Designing a nanobody against a Dietzia oxidoreductase

The target is an LLM class flavin-dependent oxidoreductase from an unclassified Dietzia, possibly a single domain of it: TEAPTARIDKPQVMAGINVIVADTDEEAQREFTTLQQMFLDLRAGRRRKIQPPVDPAQFAGSSPGMLEISAVGSPETVKAQLDEFVERTGADELITVTYAFDPAVRNRSIELLAELWF

The starting nanobody, numbered sequentially rather than by an antibody scheme: QVQLQESGGGLVQAGGSLRLSCAASGNIDDIIIMGWYRQAPGKERELVASITIRGKTNYADSVKGRFTISRDNAKNTVYLQMNSLKPEDTAVYYCAALDARSPPFRIGRRGFFNYWGQGTQVTVSS

Computed backbone of the complex, before any changes:
Amino acid sequence: TEAPTARIDKPQVMAGINVIVADTDEEAQREFTTLQQMFLDLRAGRRRKIQPPVDPAQFAGSSPGMLEISAVGSPETVKAQLDEFVERTGADELITVTYAFDPAVRNRSIELLAELWF
Amino acid sequence: QVQLQESGGGLVQAGGSLRLSCAASGNIDDIIIMGWYRQAPGKERELVASITIRGKTNYADSVKGRFTISRDNAKNTVYLQMNSLKPEDTAVYYCAALDARSPPFRIGRRGFFNYWGQGTQVTVSS
Repeated sequence: TEAPTARIDKPQVMAGINVIVADTDEEAQREFTTLQQMFLDLRAGRRRKIQPPVDPAQFAGSSPGMLEISAVGSPETVKAQLDEFVERTGADELITVTYAFDPAVRNRSIELLAELWF
Repeated sequence: QVQLQESGGGLVQAGGSLRLSCAASGNIDDIIIMGWYRQAPGKERELVASITIRGKTNYADSVKGRFTISRDNAKNTVYLQMNSLKPEDTAVYYCAALDARSPPFRIGRRGFFNYWGQGTQVTVSS
């Protein structure tokens, strides 16, 4: 049975995830290549400014490794990925980061993410 | 920095109407969502309505059909038109905004919003 004095809310669980939402899965994967390039540069010891998107085919067959905690796709795709992530982690709050070359793409991604959550 | 200034609260009889306003000022170019929350005594703060810069709206079930959120982009102001008010709508109403330049973005019970107004009291009498 519960302790008589234990009426304290459960500690809040926070989990972090990279997020890119676009109108289509294809568009989102293209925008995600900016982050993929950054991780490749870090692994190689290269220091470059943020890079524009490239053809996602360049990363076909790449190990997900450092990027496995990412939700990337259309709103429908990202909703499913976030629901699975929340279920797996038990998170009460998500800490999201959106890394995009074009600020307009960043802003659109955050807007779409907000629409998913409501 | 973003500042939010609410106005329009007050005392009204049940069945009446009020219109809340929230003017955003400061560094506002990347505000992408604004909304209204409310908090009644002894209750948790809850989302009432939100609106994106593209005009997409969302409403709590308890206010659908009675409240309308709208945005005047030229004035950087959002409005909450509250019709058919009930005593259970009595609460402090808070304006909130999400500024895209302030990462990381927390998503949870308190929602996305990273700026808040001071609140305005709405009291609905029988």

Every statement about binding here is computed from predicted structures, and nothing is measured.

The first candidate carries I107L in CDR3. The binder's I107 forms a backbone hydrogen bond with target L94 and rests against T96, L113 and W117. For this variant, we'd expect binding on par with the starting design's, so the start is retained. Leucine keeps the backbone bond and trades contact with target L113 for L94, apparently an even exchange between similar hydrophobic side chains.

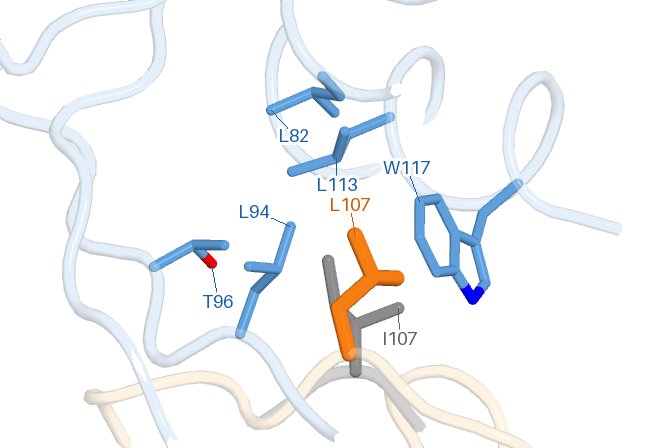
I107L near target L94, T96, L113 and W117, with the old side chain gray, the new one orange and target residues blue. In every panel, a dashed line is a polar contact in that particular model; the text goes by what most predictions agree on, which may be fewer bonds.

Next is N58W in CDR2, where the asparagine lies against target F118. The prediction leaves affinity where it was, and N58 stays. Tryptophan touches the same phenylalanine and finds no new partner, which may be why its larger surface adds nothing.

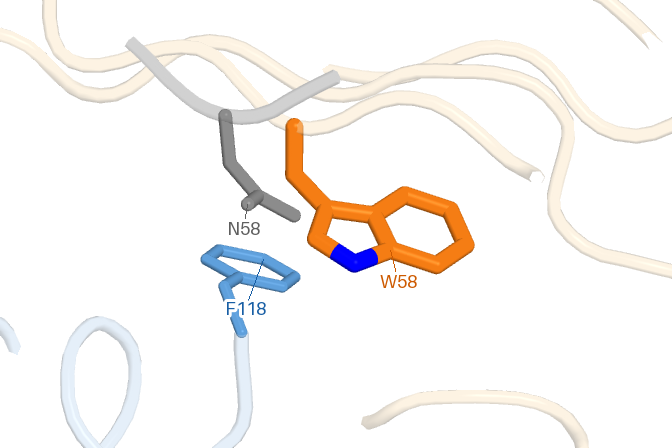
N58W beside target F118.

R54G and A100V come together. In CDR2, R54 forms a salt bridge with target E111 while lying close to the like-charged R108. In CDR3, A100 grazes target R106, N107 and I110. The model expects binding to fall, and the pair is dropped. Valine gains a backbone hydrogen bond to target R106 and closer contact with N107 and I110, but glycine holds nothing. Binder D30 also loses its hydrogen bond to target N107, and binder R106 its salt bridge to target E93. These polar losses plausibly outweigh the gains, though neither replacement can be blamed alone.

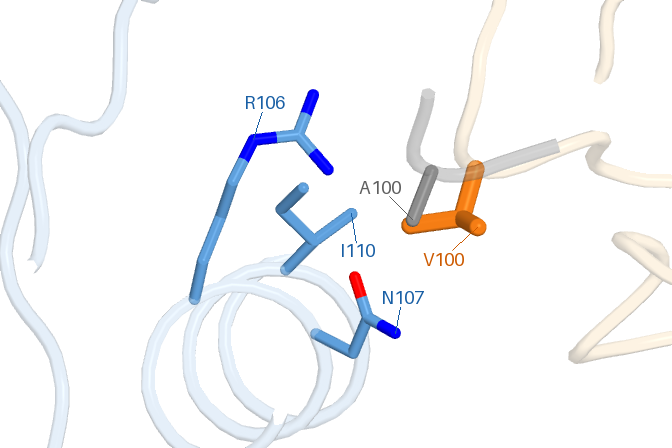
A100V with target R106, N107 and I110.

G108L replaces a CDR3 glycine that only brushes target D92, E93 and W117. Predicted affinity is compromised, so glycine remains. Leucine meets target E93 and makes a backbone hydrogen bond to W117. The added contacts do not explain the loss, though a bulky hydrocarbon may be a poor neighbor for a carboxylate.

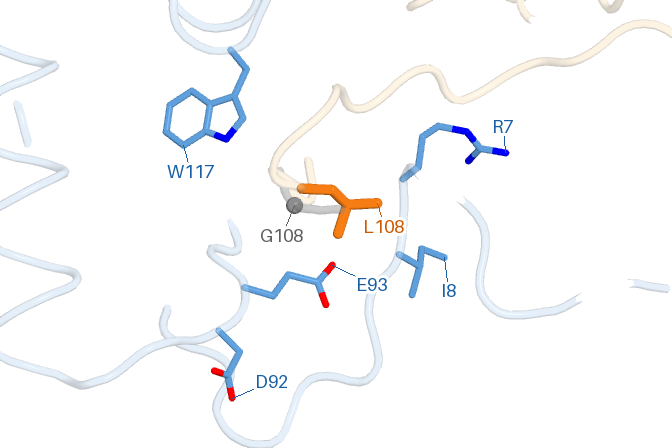
G108L near target D92, E93 and W117.

R101S changes a CDR3 arginine in marginal contact with target R106. We'd expect stronger binding, and this candidate becomes the best design so far. Serine's contact is just as marginal, and binder R106 loses its salt bridge to target E93, so the contacts offer no explanation. Removing a positive charge near a target arginine may relieve repulsion.

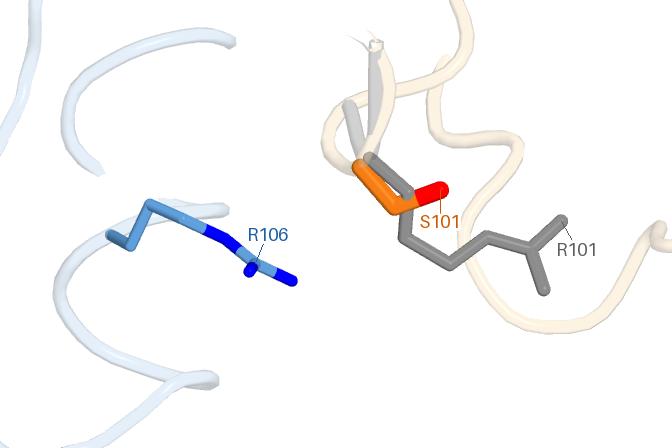
R101S beside target R106.

The next candidate combines F105H and F112M in CDR3. F105 hydrogen bonds through its backbone to target T96 and leans on I110, while F112 covers target L113 and A114. It would seem from the prediction that affinity is higher, and both are carried forward. The new residues preserve those contacts, and binder I107 now also nestles against target L94. Perhaps the loop settles better along the target strand, but the credit belongs to the pair.

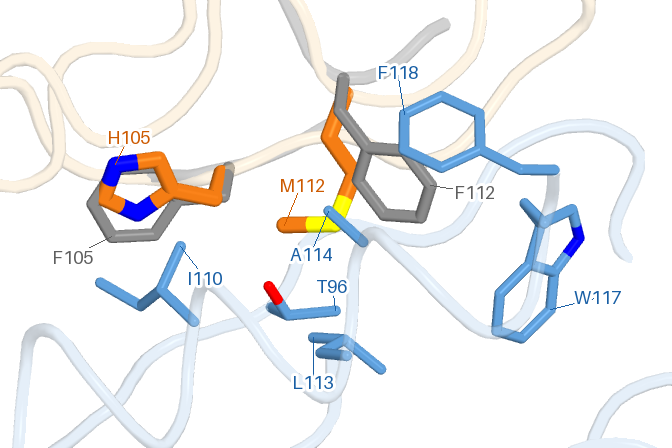
F105H and F112M with target T96, I110, L113 and A114.

D30S is paired with F113L. In CDR1, D30 makes a salt bridge to target R106 and a hydrogen bond to N107. In CDR3, F113 touches target F118. The model expects binding to fall, so neither is kept. Leucine still reaches F118, but serine has no lasting contact, and binder I32 slips away from target N107. Losing the aspartate's polar anchor is a likely cause, although it is not tested alone.

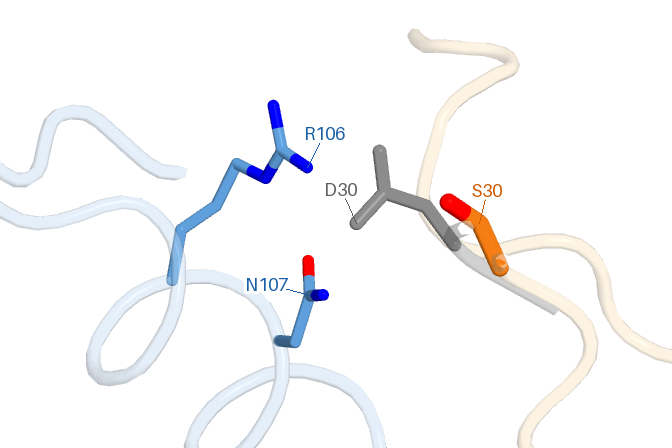
D30S with target R106 and N107.

K56G and L98I alter a CDR2 lysine that forms a salt bridge with target E115 and a CDR3 leucine that sits against target I110. Predicted affinity is unaltered, and the best design so far stands. The salt bridge disappears, isoleucine only skims target I110 and A114, and binder T52 moves against E115. The lysine's bridge therefore looks dispensable, as salt bridges exposed to water often are.

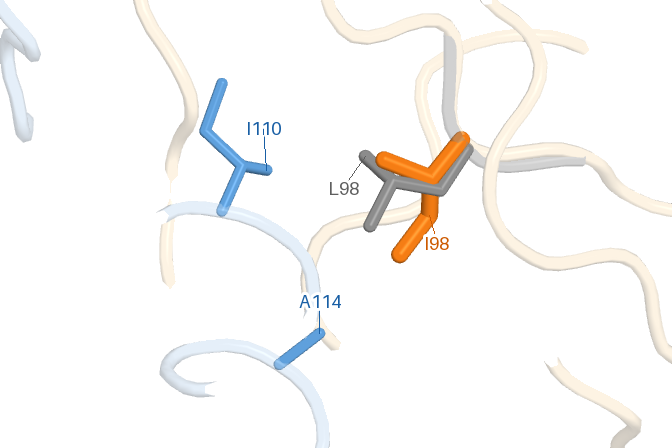
L98I with target I110 and A114.

H105T replaces the histidine that pairs its backbone with target T96 and touches I110. We'd expect weaker binding than for the best design so far, which keeps its histidine. Threonine retains the backbone bonds but no longer reaches I110. This suggests that the side chain matters in its own right, even where the main chain supplies the hydrogen bonds.

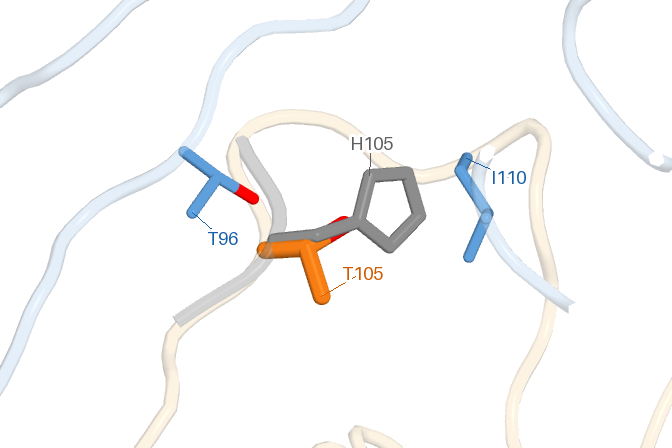
H105T with target T96 and I110.

S50K and A100L change a CDR2 serine next to target F118 and the alanine now resting on target N107. The pair appears to leave modelled affinity far lower and is discarded. Lysine keeps the F118 contact and hydrogen bonds to the target backbone at A114 and E115. Leucine adds target I110 and a backbone bond to target R106. However, binder D30 loses its links to target R106 and N107. D30 is also disturbed in the candidate containing A100V, so bulk at position 100 may displace CDR1, though the lysine could contribute too.

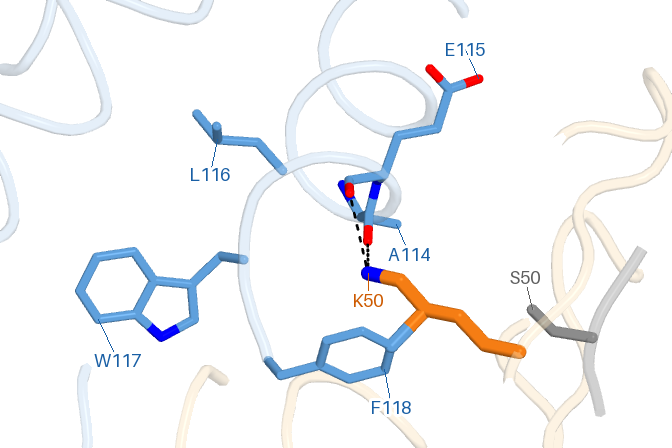
S50K near target A114, E115 and F118.

S50T comes with M112R. The serine touches target F118, and the methionine lies over target L113 and A114. The model expects binding to fall sharply, and both are set aside. Threonine preserves the serine's contact, but arginine shifts to target W117 and F118, and binder I33 loses hold of F118. A charged group probably suits the nonpolar L113 and A114 patch poorly, though threonine's share is unknown.

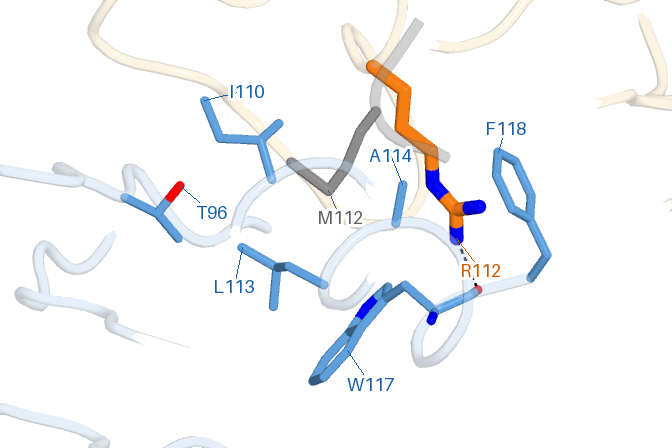
M112R near target L113, A114, W117 and F118.

L98T acts alone on the binder leucine that contacts target I110. Predicted affinity is severely compromised, so leucine stays. Threonine makes no stable contact, D30 lets go of target R106 and N107, and binder I107 no longer nestles against target L94. Since isoleucine is tolerated here alongside K56G, a sizeable hydrophobic residue may be needed to support the surrounding loops.

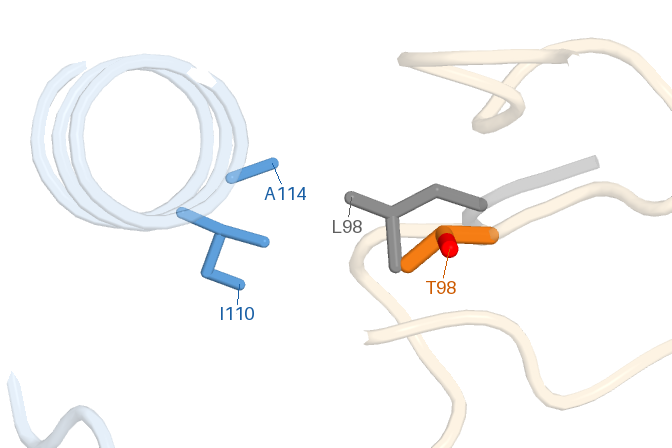
L98T with target I110 and A114.

G108S returns to the CDR3 glycine at the edge of target E93. We'd expect binding on par with the best design so far, and glycine is retained. Serine comes into fuller contact with E93, as leucine does. Their different outcomes suggest that this spot accepts a small polar side chain more readily than a large nonpolar one.

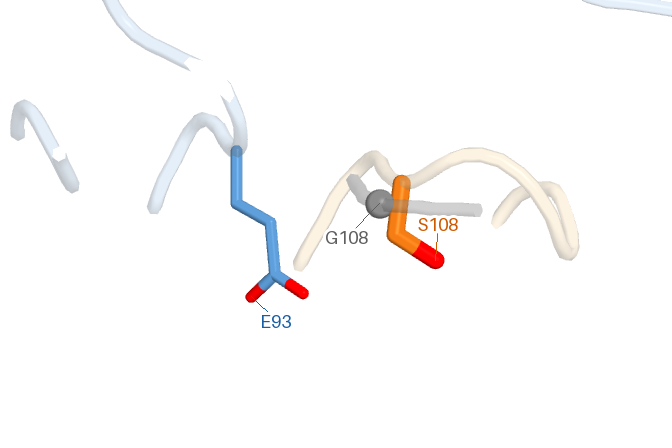
G108S beside target E93.

S50A and L98R replace the serine beside target F118 and the leucine against target I110. Computed affinity would seem to be far lower, and the pair is dropped. Alanine still touches F118, but arginine finds no steady partner. Binder D30 again loses its polar links, and I32 parts from target N107. The resemblance to L98T points to the loss of a hydrophobic residue at position 98 as the likelier cause.

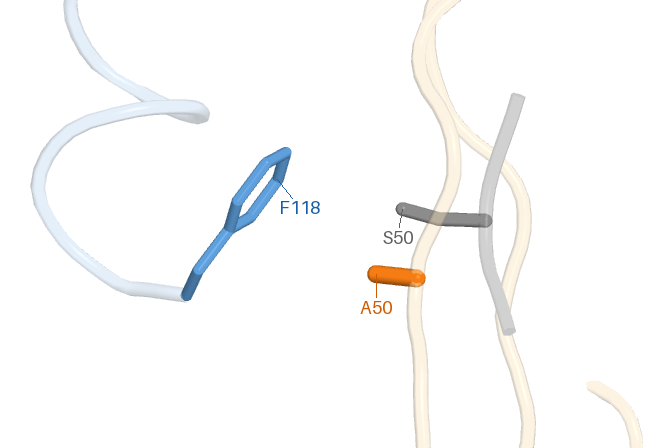
S50A beside target F118.

P104E replaces a CDR3 proline that rests on target I95. The model expects binding to rise, making this the best design so far. Glutamate itself only grazes target T96 and V97. Nearby, however, binder A100 and S101 gain backbone hydrogen bonds to target R106, and A100 reaches I110. The benefit may be indirect, with removal of the rigid proline letting the loop fit more closely.

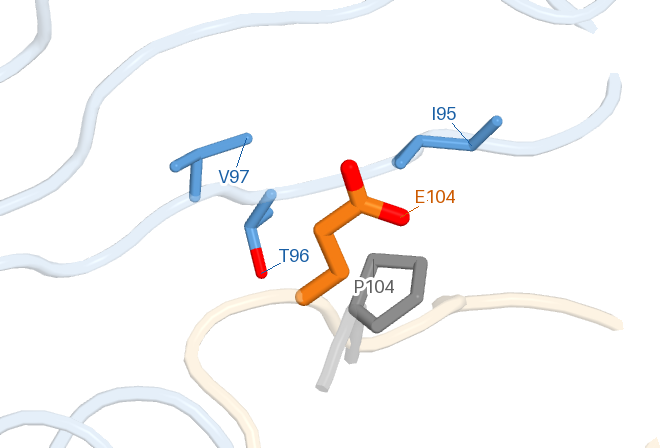
P104E with target I95, T96 and V97.

P103H and H105R both lie in CDR3. P103 pairs its backbone with target T98 and touches Y99, while H105 pairs with target T96 and touches I110. Predicted affinity is heavily compromised, and neither is adopted. The backbone pairing survives, and H103 even adds a hydrogen bond to target T98. But R105 loses I110, and binder I107 loosens against target L94. The loss of I110 echoes H105T, although removing this proline may also matter.

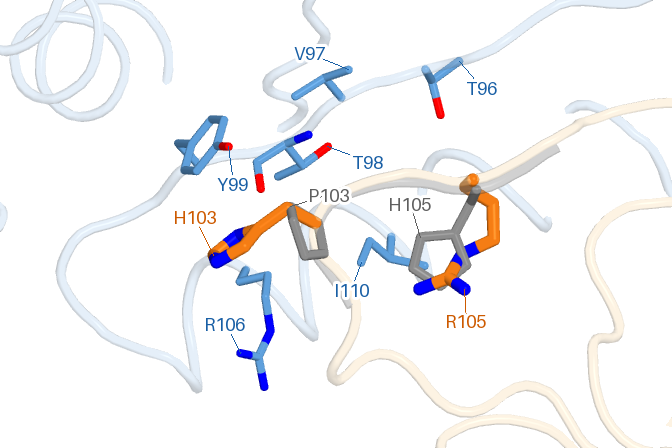
P103H and H105R with target T96, T98, Y99 and I110.

I32V shortens a CDR1 residue that touches target N107, I110 and E111. It would seem to leave predicted affinity where it was, so isoleucine remains. Valine gives up I110, while binder D30 draws closer to target N107 and binder T52 hydrogen bonds to E111. These changes may offset each other.

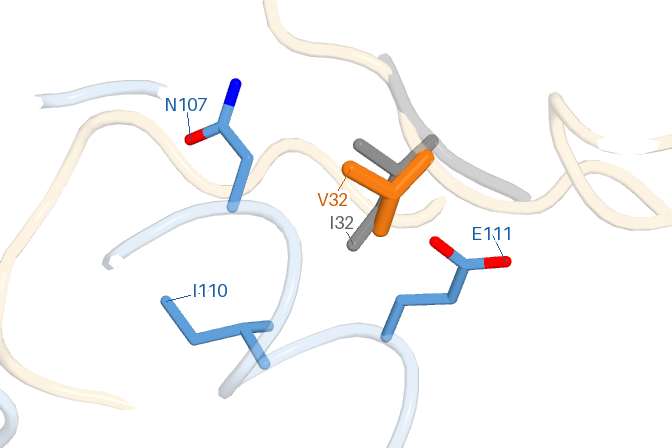
I32V with target N107, I110 and E111.

T52S trims a CDR2 threonine in faint contact with target E111 and E115. The model expects binding to hold, and threonine is kept. Serine's contacts are equally faint, suggesting that the methyl group contributes little.

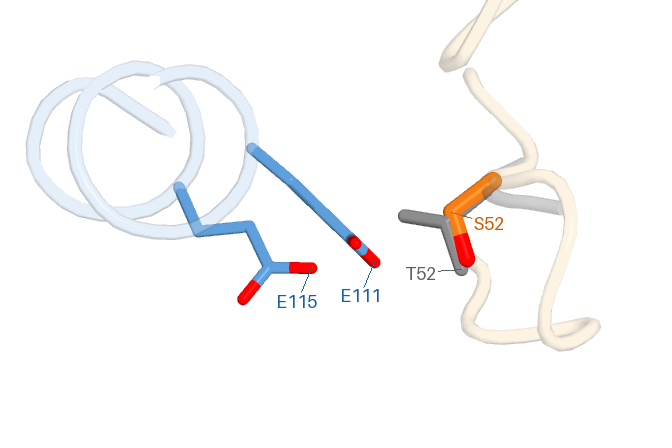
T52S with target E111 and E115.

The best design overall carries R101S, P104E, F105H and F112M, all in CDR3. Its interface is modelled with confidence, and it is predicted to bind far better than the start: QVQLQESGGGLVQAGGSLRLSCAASGNIDDIIIMGWYRQAPGKERELVASITIRGKTNYADSVKGRFTISRDNAKNTVYLQMNSLKPEDTAVYYCAALDASSPEHRIGRRGMFNYWGQGTQVTVSS

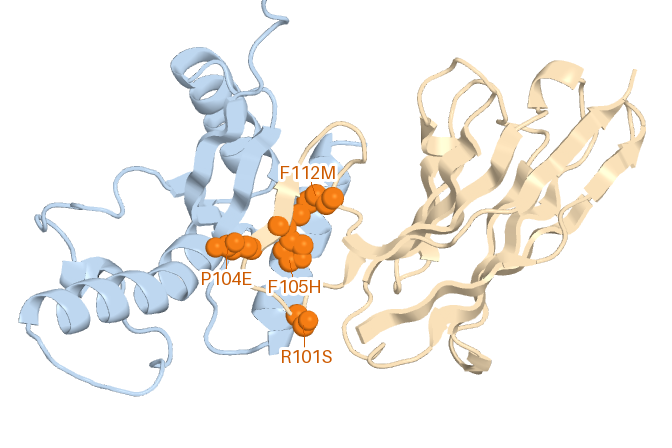
The final complex, with the target pale blue, the binder pale orange and the side chains changed from the start as orange spheres.

The predictions favor a binder whose CDR3 runs along the target's strand, with the backbones of binder positions 103, 105 and 107 bonded to target T98, T96 and L94. Side chains then cover the nonpolar face of the nearby target helix. This calls for a ring such as histidine at 105 and a sizeable aliphatic residue at 98 near target I110, isoleucine or leucine at 107 against W117, and an uncharged residue such as methionine at 112 over L113 and A114. Binder I33, L47, S50, N58 and F113 surround target F118.

Among polar contacts, the predictions favor keeping binder D30 against target R106 and N107, and probably binder R54 against E111. They prefer serine to arginine at binder position 101 and glutamate to proline at 104. They argue against threonine at 98 or 105 and leucine at 108. With less certainty, because the evidence comes from paired replacements, they also discourage arginine at 98, 105 or 112, lysine at 50 and added bulk at 100.